Side-chain swaps in a minibinder against a Spirochaetales GDP-mannose pyrophosphatase

An arginine projects from a helix at one edge of the chosen site on this GDP-mannose pyrophosphatase from Spirochaetales. The site extends from that helix across neighbouring strands and a loop, and the binder is a helical protein of 67 residues. All structures and effects described here are predictions from a structural model, plausible but unverified by experiment.

Target sequence: MNDDKLTWKRLSSKPIYETRIFSVQEVNKIFSNGDKANFVQIEAPDWVTIIPELPGTGENREFLTVRQYRHGSGKVGMEFPAGTVDPGEQPARTAARELLEETGYTAAELIKIGSVNPNPAFMTNTTYTFLARGLQKVADQNLDEHEYLDVHTETYKNLMRIIGTEEYHSAITVQAWHFYLRYTGDIG

Starting binder: NEYSKEMRALKIRLQKLADQYDDKDNSQKKQILRQKIDIVKASDSKDPEMQEVIIDFLEKKLRKLEQ

Here is the predicted structure of the unmutated complex.
């Protein structure tokens, strides 16, 4: 298929609102037939999600998860550790850093197992999912100011039962689990 | 494998310095963190990026104590 027939080309852009964690952009674009329009986009840093796999086999595989309040949903929920990519930082380094800061663990392996656009309709960023193996706890948490979270251990069996439920209601965590299951061959 | 052995050895050295850390005053905590940083910097790591991550983590923790 020829993607050029559906692509809008960027003519100009300007920020219309800046925050600490994203900017709102107005972008003027032209379609292949000459149609011009303005669109609103959210420019945000890329994200990482880390699936920290502890030793175990079959249904008894275990994973580190975190429990935290999310200001967007107004709810406490369960998620895989996650964070934003700092300017100039590679996603794999971000994954190692965030895992260490949030859980105190390092990993012998960090494997990129997938990526998605959180909301391709109007957000510009990508979230990368990393599988972390060979975990070693080397420190206590070192959370940022105003960041509060608890570390938990979940089994494969329990995750298969409850992911996408009220406790695990983050779309990013749900899609990360899909990538894990594809990577291990448990689905697909 | 050699990476897992290296990380386990580093963990043991760092954990020995961490024993009773919570019982220390801020001056003693700073000294422990500086010693940990020195140990990590001196280690012959085959994963220099992970080594850098650990050093940055420890330095951030030290800066919090220094205000």
């Amino acid at each position: 298929m020829n993607d050029d027939k559906l692509t809008w080309k960027r003519l100009s852009s300007k920020p219309i609102y800046e925050t600490r964690i994203f900017s709102v952009q107005e972008v003027n674009k032209i379609f292949s037939n000459g149609d011009k329009a303005n669109f609103v986009q959210i420019e945000a840093p890329d994200w990482v999600t880390i699936i920290p796999e502890l030793p175990g086999t079959g249904e008894n595989r275990e994973f580190l998860t975190v429990r935290q309040y999310r200001h967007g949903s107004g709810k406490v929920g369960m998620e895989f550790p996650a964070g934003t990519v700092d300017p100039g930082e590679q996603p794999a380094r971000t994954a190692a850093r965030e895992l260490l800061e949030e859980t105190g663990y390092t990993a012998a392996e960090l494997i990129k197992i997938g990526s998605v656009n959180p909301n391709p309709a109007f957000m510009t960023n990508t979230t990368y999912t990393f599988l972390a193996r060979g975990l070693q706890k080397v420190a206590d948490q070192n959370l940022d100011e105003h960041e509060y979270l608890d570390v938990h251990t979940e089994t494969y069996k329990n995750l298969m039962r409850i992911i996408g439920t009220e406790e695990y209601h983050s779309a990013i965590t749900v899609q990360a689990w899909h990538f894990y299951l594809r990577y291990t061959g448990d689905i697909g | 494998n050699e990476y897992s052995k290296e990380m386990r050895a580093l963990k043991i050295r760092l954990q020995k310095l961490a024993d009773q850390y919570d019982d220390k005053d801020n001056s003693q905590k700073k000294q422990i963190l500086r010693q940990k940083i020195d140990i990590v910097k001196a280690s012959d790591s085959k994963d220099p990026e992970m080594q850098e991550v650990i050093i940055d983590f420890l330095e951030k923790k030290l800066r919090k104590l220094e205000q």

The arginine is the target's Arg93. In the text, residues numbered 93 or higher belong to the target and the others to the binder. Each mutant is made from, and compared with, the best design so far, called the parent.

1. Gln15Ser/Val53Ile. Gln15, in helix 1, has no lasting contact with the target, while Val53, in helix 3, lies against Arg93, Ala96 and Arg97. According to the prediction, these swaps make the binder better at holding the target. Ser15 hydrogen-bonds to the Lys137 backbone, Ile53 rests on Arg93 and Arg97, and Lys36 gains a hydrogen bond to the Val138 backbone. A short hydroxyl side chain may suit the exposed backbone, and isoleucine the nonpolar arginine stems, but their contributions cannot be separated. This mutant becomes the parent.

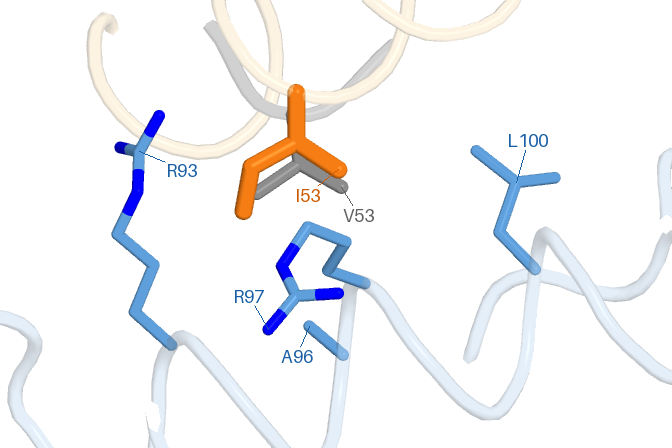
Val53Ile beside target Arg93, Ala96, Arg97 and Leu100, with the old side chain gray, the new one orange and target residues blue. Throughout, dashed lines are the polar contacts of just the one model drawn; a bond that most other predictions lack is treated as absent in the text.

2. Lys60Tyr. Lys60, in helix 3, forms a salt bridge with Asp144. The mutant's predicted affinity is far lower than the parent's. The model cannot place it reliably on the target, probably because a bulky, neutral ring cannot replace a positive charge near Asp144 and Glu101.

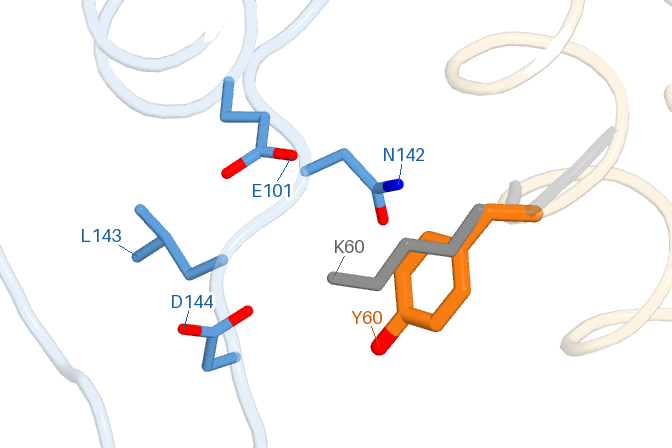
Lys60Tyr laid onto the parent's pose, with target Glu101, Asn142, Leu143 and Asp144.

3. Lys64Glu. Lys64, late in helix 3, hydrogen-bonds to Asn142 and the Leu143 backbone. Modelled binding of this mutant is much weaker than that of the parent, and no credible pose emerges. Glutamate cannot donate hydrogen bonds as lysine does, and its charge is likely unwelcome beside this acidic loop.

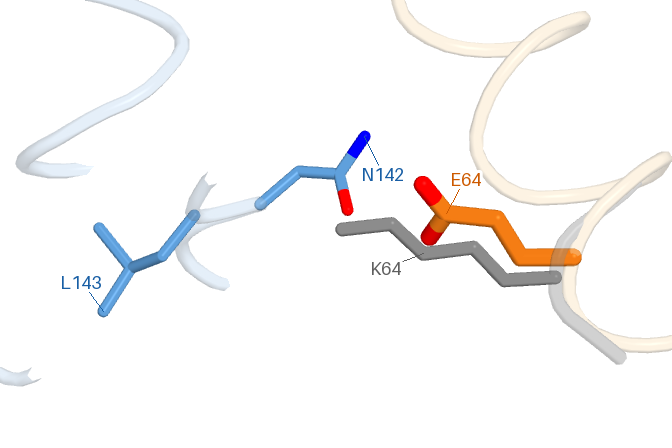
Lys64Glu with target Asn142 and Leu143.

4. Lys11Phe. Lys11, in helix 1, hydrogen-bonds to Thr106 and lies against it, Gln136 and Val138. The model estimates that the swap greatly boosts binding. Phe11 covers Thr106, Ala108 and Gln136, and Ala18 now meets Val138. This strand surface seems to prefer an uncharged side chain that packs well to a flexible, charged one, even at the cost of a hydrogen bond. The mutant is the new parent.

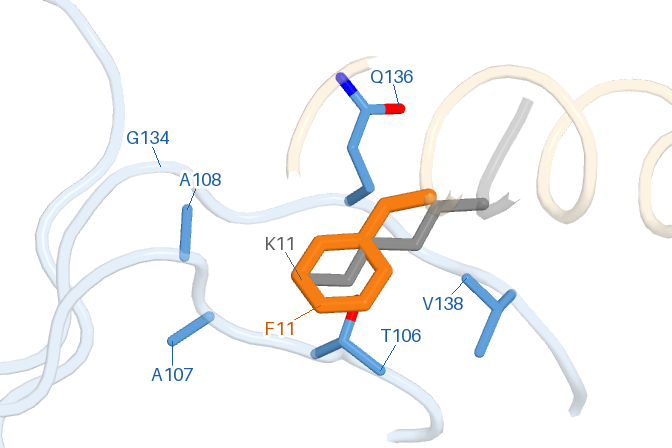
Lys11Phe with target Thr106, Ala108, Gln136 and Val138.

5. Phe11Leu/Lys64His. These swaps replace the ring on Thr106, Ala108 and Gln136 and the lysine bonded to Asn142 and Leu143. Relative to the parent, predicted binding deteriorates sharply. Leu11 touches Gln136 and Val138 but misses Thr106 and Ala108, while His64 keeps only the bond to Asn142. New hydrogen bonds from Asn1 and Tyr3 evidently do not compensate, and either swap could be responsible.

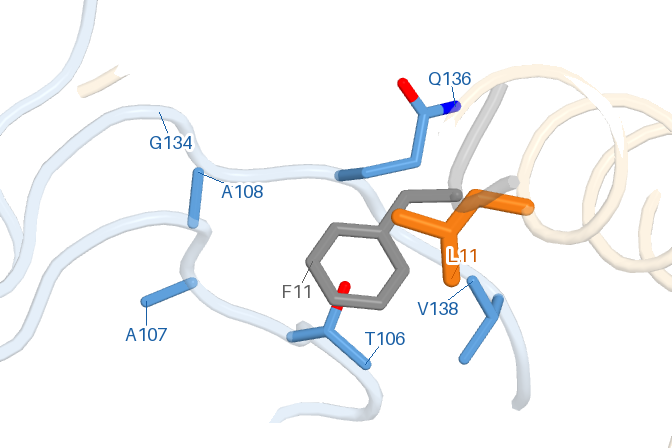
Phe11Leu with target Thr106, Ala108, Gln136 and Val138.

6. Glu49Lys/Lys64Glu. In the parent, Glu49 of helix 3 forms a salt bridge with Arg93, and Lys64 holds Asn142 and Leu143. The prediction is that this pair makes the binder much worse at holding the target. No dependable pose is found. Each reversal puts like charges near one another, although Lys64Glu alone could account for the result.

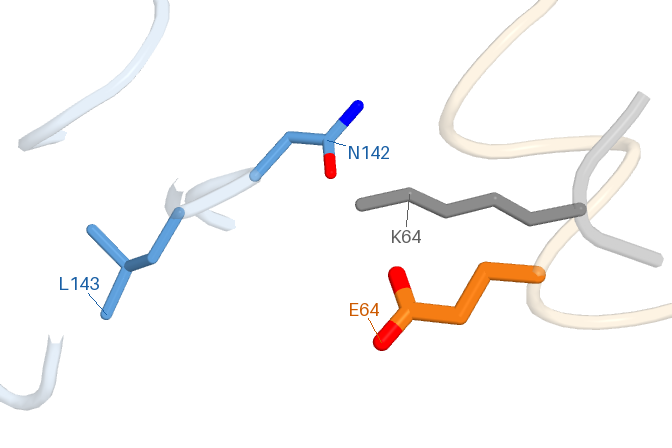
Lys64Glu, one swap of the pair, with target Asn142 and Leu143.

7. Lys64Glu. The single swap recurs in the parent carrying Phe11, where Lys64 still bonds to Asn142 and the Leu143 backbone. Affinity, as computed, is lower than the parent's. This time a pose survives, with Glu64 only grazing Asn142 and Lys61 losing its hydrogen bond to the Asp140 backbone. Phe11 may cushion the loss, and the contrast with mutant 6 suggests that Glu49Lys does harm of its own.

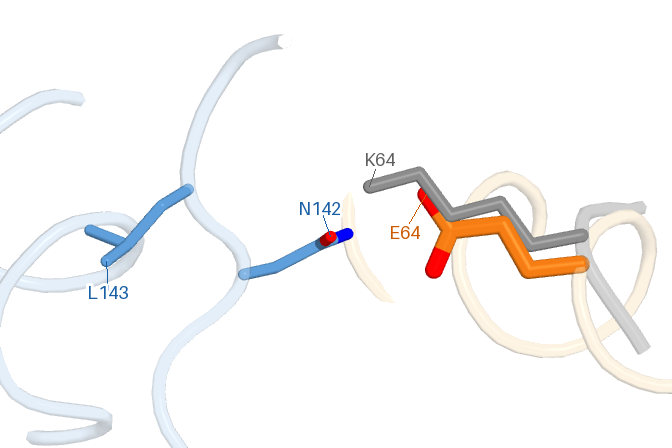
Lys64Glu in the Phe11 background, with target Asn142 and Leu143.

8. Phe57Asn. Phe57, in helix 3, sits among Leu100, Glu101, Ala139 and Asn142. Binding is predicted to be far weaker than the parent's, and the model settles on no clear complex. The ring bridges the target's helix and loop, and a small polar amide presumably leaves that space unfilled.

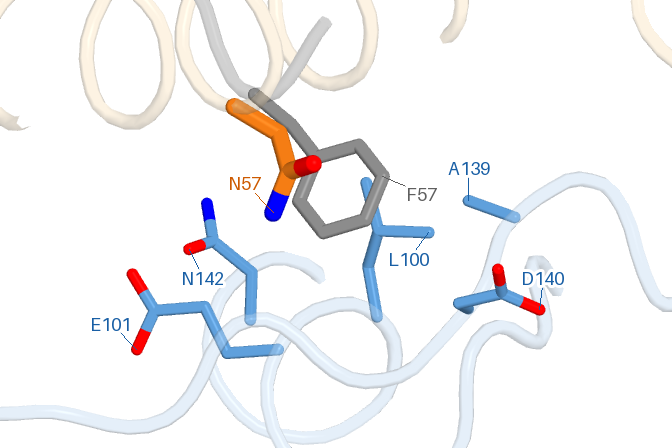
Phe57Asn with target Leu100, Glu101, Ala139 and Asn142.

9. Phe11His/Leu14Tyr. Phe11 covers Thr106, Ala108 and Gln136, and Leu14, a helical turn away, touches Val138. The model estimates that the pair greatly diminishes binding. The binder shifts, carrying His11 to Val138, Ala139 and Asp140 and leaving Tyr14 without a stable partner. Ala18 and Lys36 both lose Val138. A more polar ring at 11, extra bulk at 14, or both may unseat helix 1.

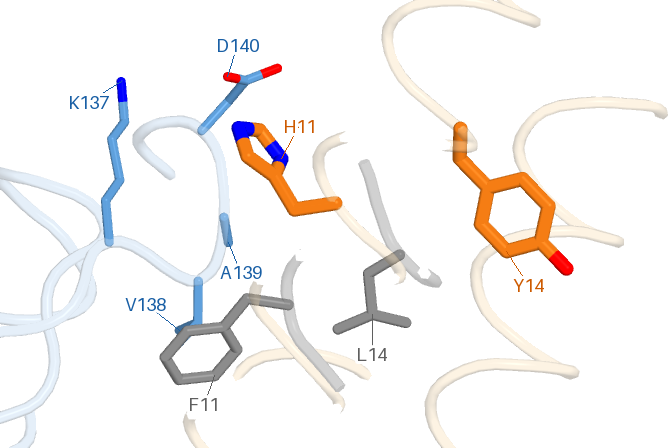
Phe11His/Leu14Tyr with the old binder laid onto the new pose, beside target Lys137, Val138, Ala139 and Asp140.

10. Glu52Asp. Glu52, in helix 3, forms a salt bridge with Arg93. Relative to the parent, predicted binding is essentially unchanged. The shorter Asp52 scarcely reaches Arg93, so this bridge seems dispensable, perhaps because Glu49 also pairs with the arginine. The parent is retained.

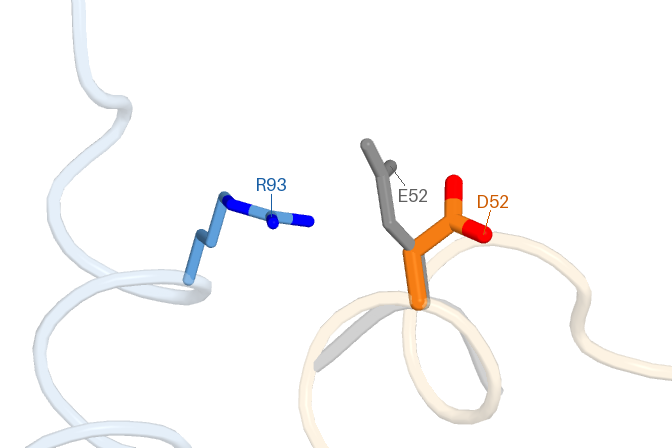
Glu52Asp with target Arg93.

11. Phe11Arg/Ile53Val. Phe11 lies on Thr106, Ala108 and Gln136, and Ile53 on Arg93 and Arg97. According to the prediction, these swaps loosen the binder's hold. Arg11 hydrogen-bonds to Thr106 and the Gly134 backbone and touches Gln136 and Val138. Val53 regains Ala96, but Ala18 leaves Val138. As with lysine, polar bonds at 11 may be a poor trade for packing, though the smaller valine could also contribute.

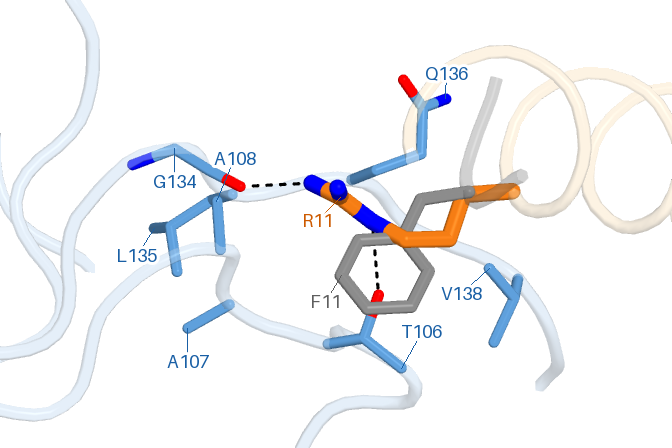
Phe11Arg with target Thr106, Gly134, Gln136 and Val138.

12. Ser4Arg/Asp22Phe. Both positions lie in binder loops, Ser4 just brushing Ala108 and Asp22 near the like-charged Asp140. The mutant's computed affinity is far below the parent's, with no trustworthy pose. The old contacts do not explain this, since removing a repulsion would ordinarily help. Either large side chain might crowd the interface or disturb its own loop.

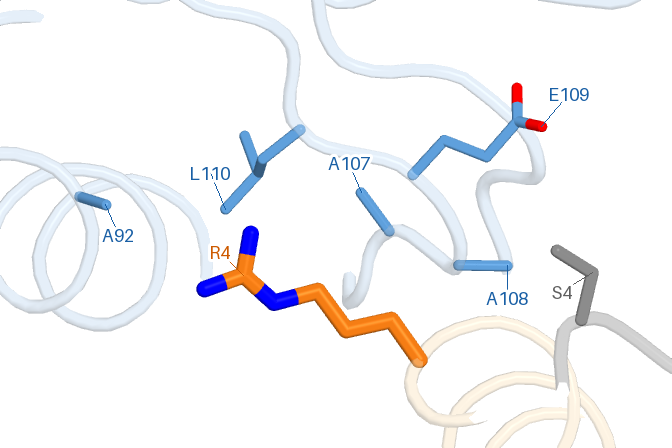
Ser4Arg laid onto the parent's pose, with target Ala107, Ala108, Glu109 and Leu110.

13. Phe11Thr/Glu52Asp. This mutant replaces the ring on Thr106, Ala108 and Gln136 and shortens the acid paired with Arg93. Its modelled binding is about on par with the parent's. Thr11 lies against Thr106, Gln136 and Val138, while Asp52 again hardly meets Arg93. Ser15 gains contact with Gln136, and Met50 with Thr106. Since Glu52Asp alone is neutral, a compact, uncharged threonine can apparently stand in for the ring, perhaps helped by these neighbours. The parent stays.

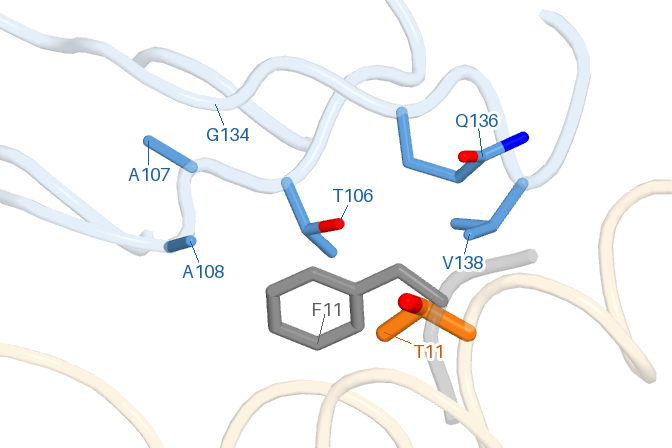
Phe11Thr with target Thr106, Ala108, Gln136 and Val138.

14. Phe11Tyr/Phe57Arg. Phe11 rests on the target's strands, and Phe57 among Leu100, Glu101, Ala139 and Asn142. The model estimates a steep fall in binding and offers no convincing pose. Given mutant 8, losing Phe57 is a likely cause, so tyrosine at 11 cannot be judged separately.

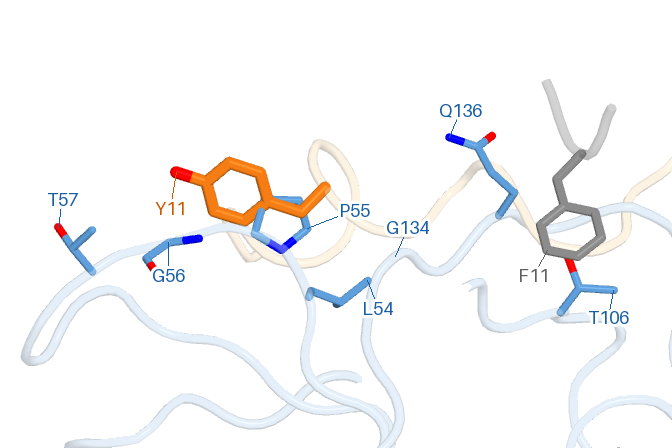
Phe11Tyr laid onto the parent's pose, with target Pro55, Gly56, Thr106, Gly134 and Gln136.

15. Lys61Arg/Lys64Leu. Lys61, in helix 3, hydrogen-bonds to the backbone of Asp140 and Gln141 and touches Asn142; Lys64 bonds to Asn142 and Leu143. Predicted binding deteriorates greatly against the parent. Arg61 forms a salt bridge with Asp140, but Leu64 makes only glancing contact with Asn142. Asn1 and Tyr3 gain backbone hydrogen bonds to Leu110 and Ala108. Losing the Lys64 bonds fits the earlier mutants, although Arg61 may share the cost.

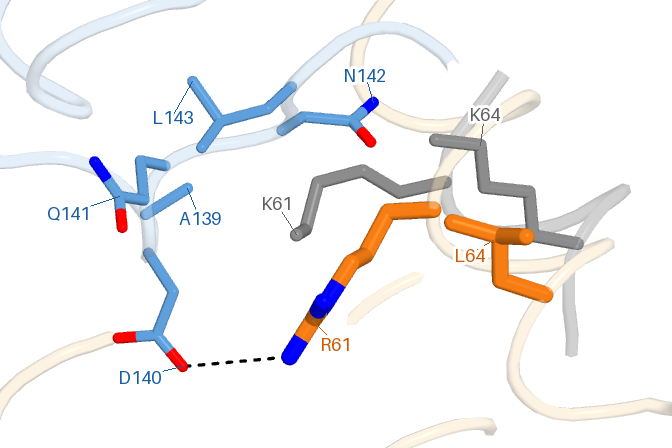
Lys61Arg/Lys64Leu with target Asp140, Gln141, Asn142 and Leu143.

16. Glu2Lys/Lys61Met. Glu2, in the N-terminal loop, has no persistent target contact, while Lys61 bonds to the Asp140 and Gln141 backbone and touches Asn142. The prediction has this pair improving the binder's hold. Lys2 lies against Glu109, and Met61 keeps the Asn142 contact without the hydrogen bonds. Asn1 and Tyr3 pair backbone to backbone with Leu110 and Ala108. Replacing an acid beside Glu109 plausibly helps, but the pairing also appears in mutant 15, and neither swap is tested alone. Both are carried forward.

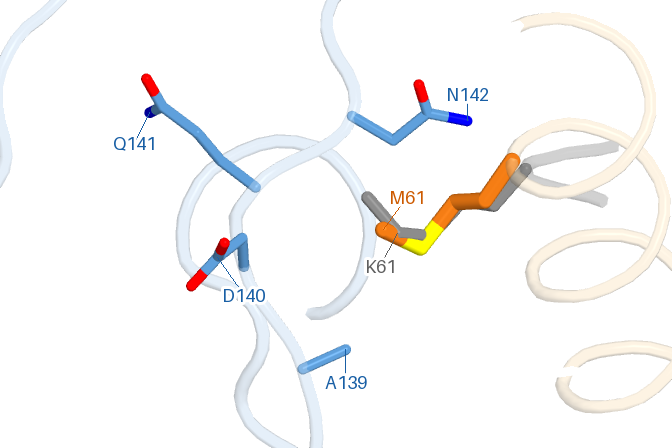
Lys61Met with target Ala139, Asp140, Gln141 and Asn142.

Mutant 16 is the best design overall, combining Glu2Lys/Lys11Phe/Gln15Ser/Val53Ile/Lys61Met. Its interface is modelled with confidence, and its predicted binding is far stronger than that of the starting design.

Final binder: NKYSKEMRALFIRLSKLADQYDDKDNSQKKQILRQKIDIVKASDSKDPEMQEIIIDFLEKMLRKLEQ

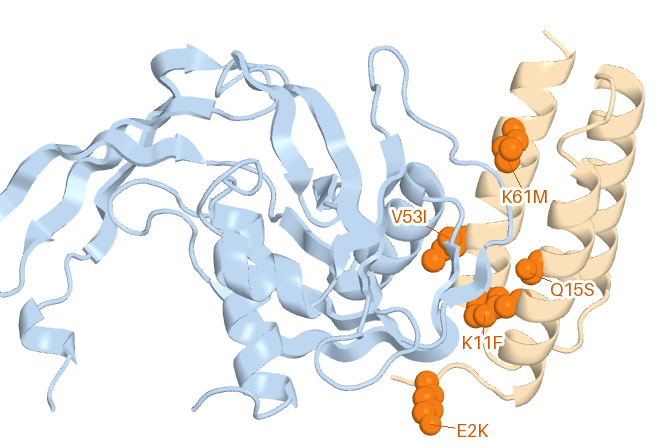
The final complex, with the target pale blue, the binder pale orange and side chains that differ from the start as orange spheres.

For this target, the predictions favor a large hydrophobic ring at binder position 57, between Leu100 and the Ala139–Asn142 loop, and lysines at 60 and 64, facing Glu101 or Asp144 and Asn142 and Leu143, respectively. Position 11 does best with phenylalanine over Thr106, Ala108 and Gln136, with threonine an apparent alternative. Less certain, because they are tested only in combination, are the preferences for serine at 15, leucine at 14 against Val138, isoleucine at 53, an acid at 49 by Arg93, and lysine at 2 with methionine at 61. Position 52 tolerates either acid. The predictions argue against a small polar residue at 57, tyrosine at 60, an acid at 64, long charged side chains at 11, and adding bulk at 4 and 22 together.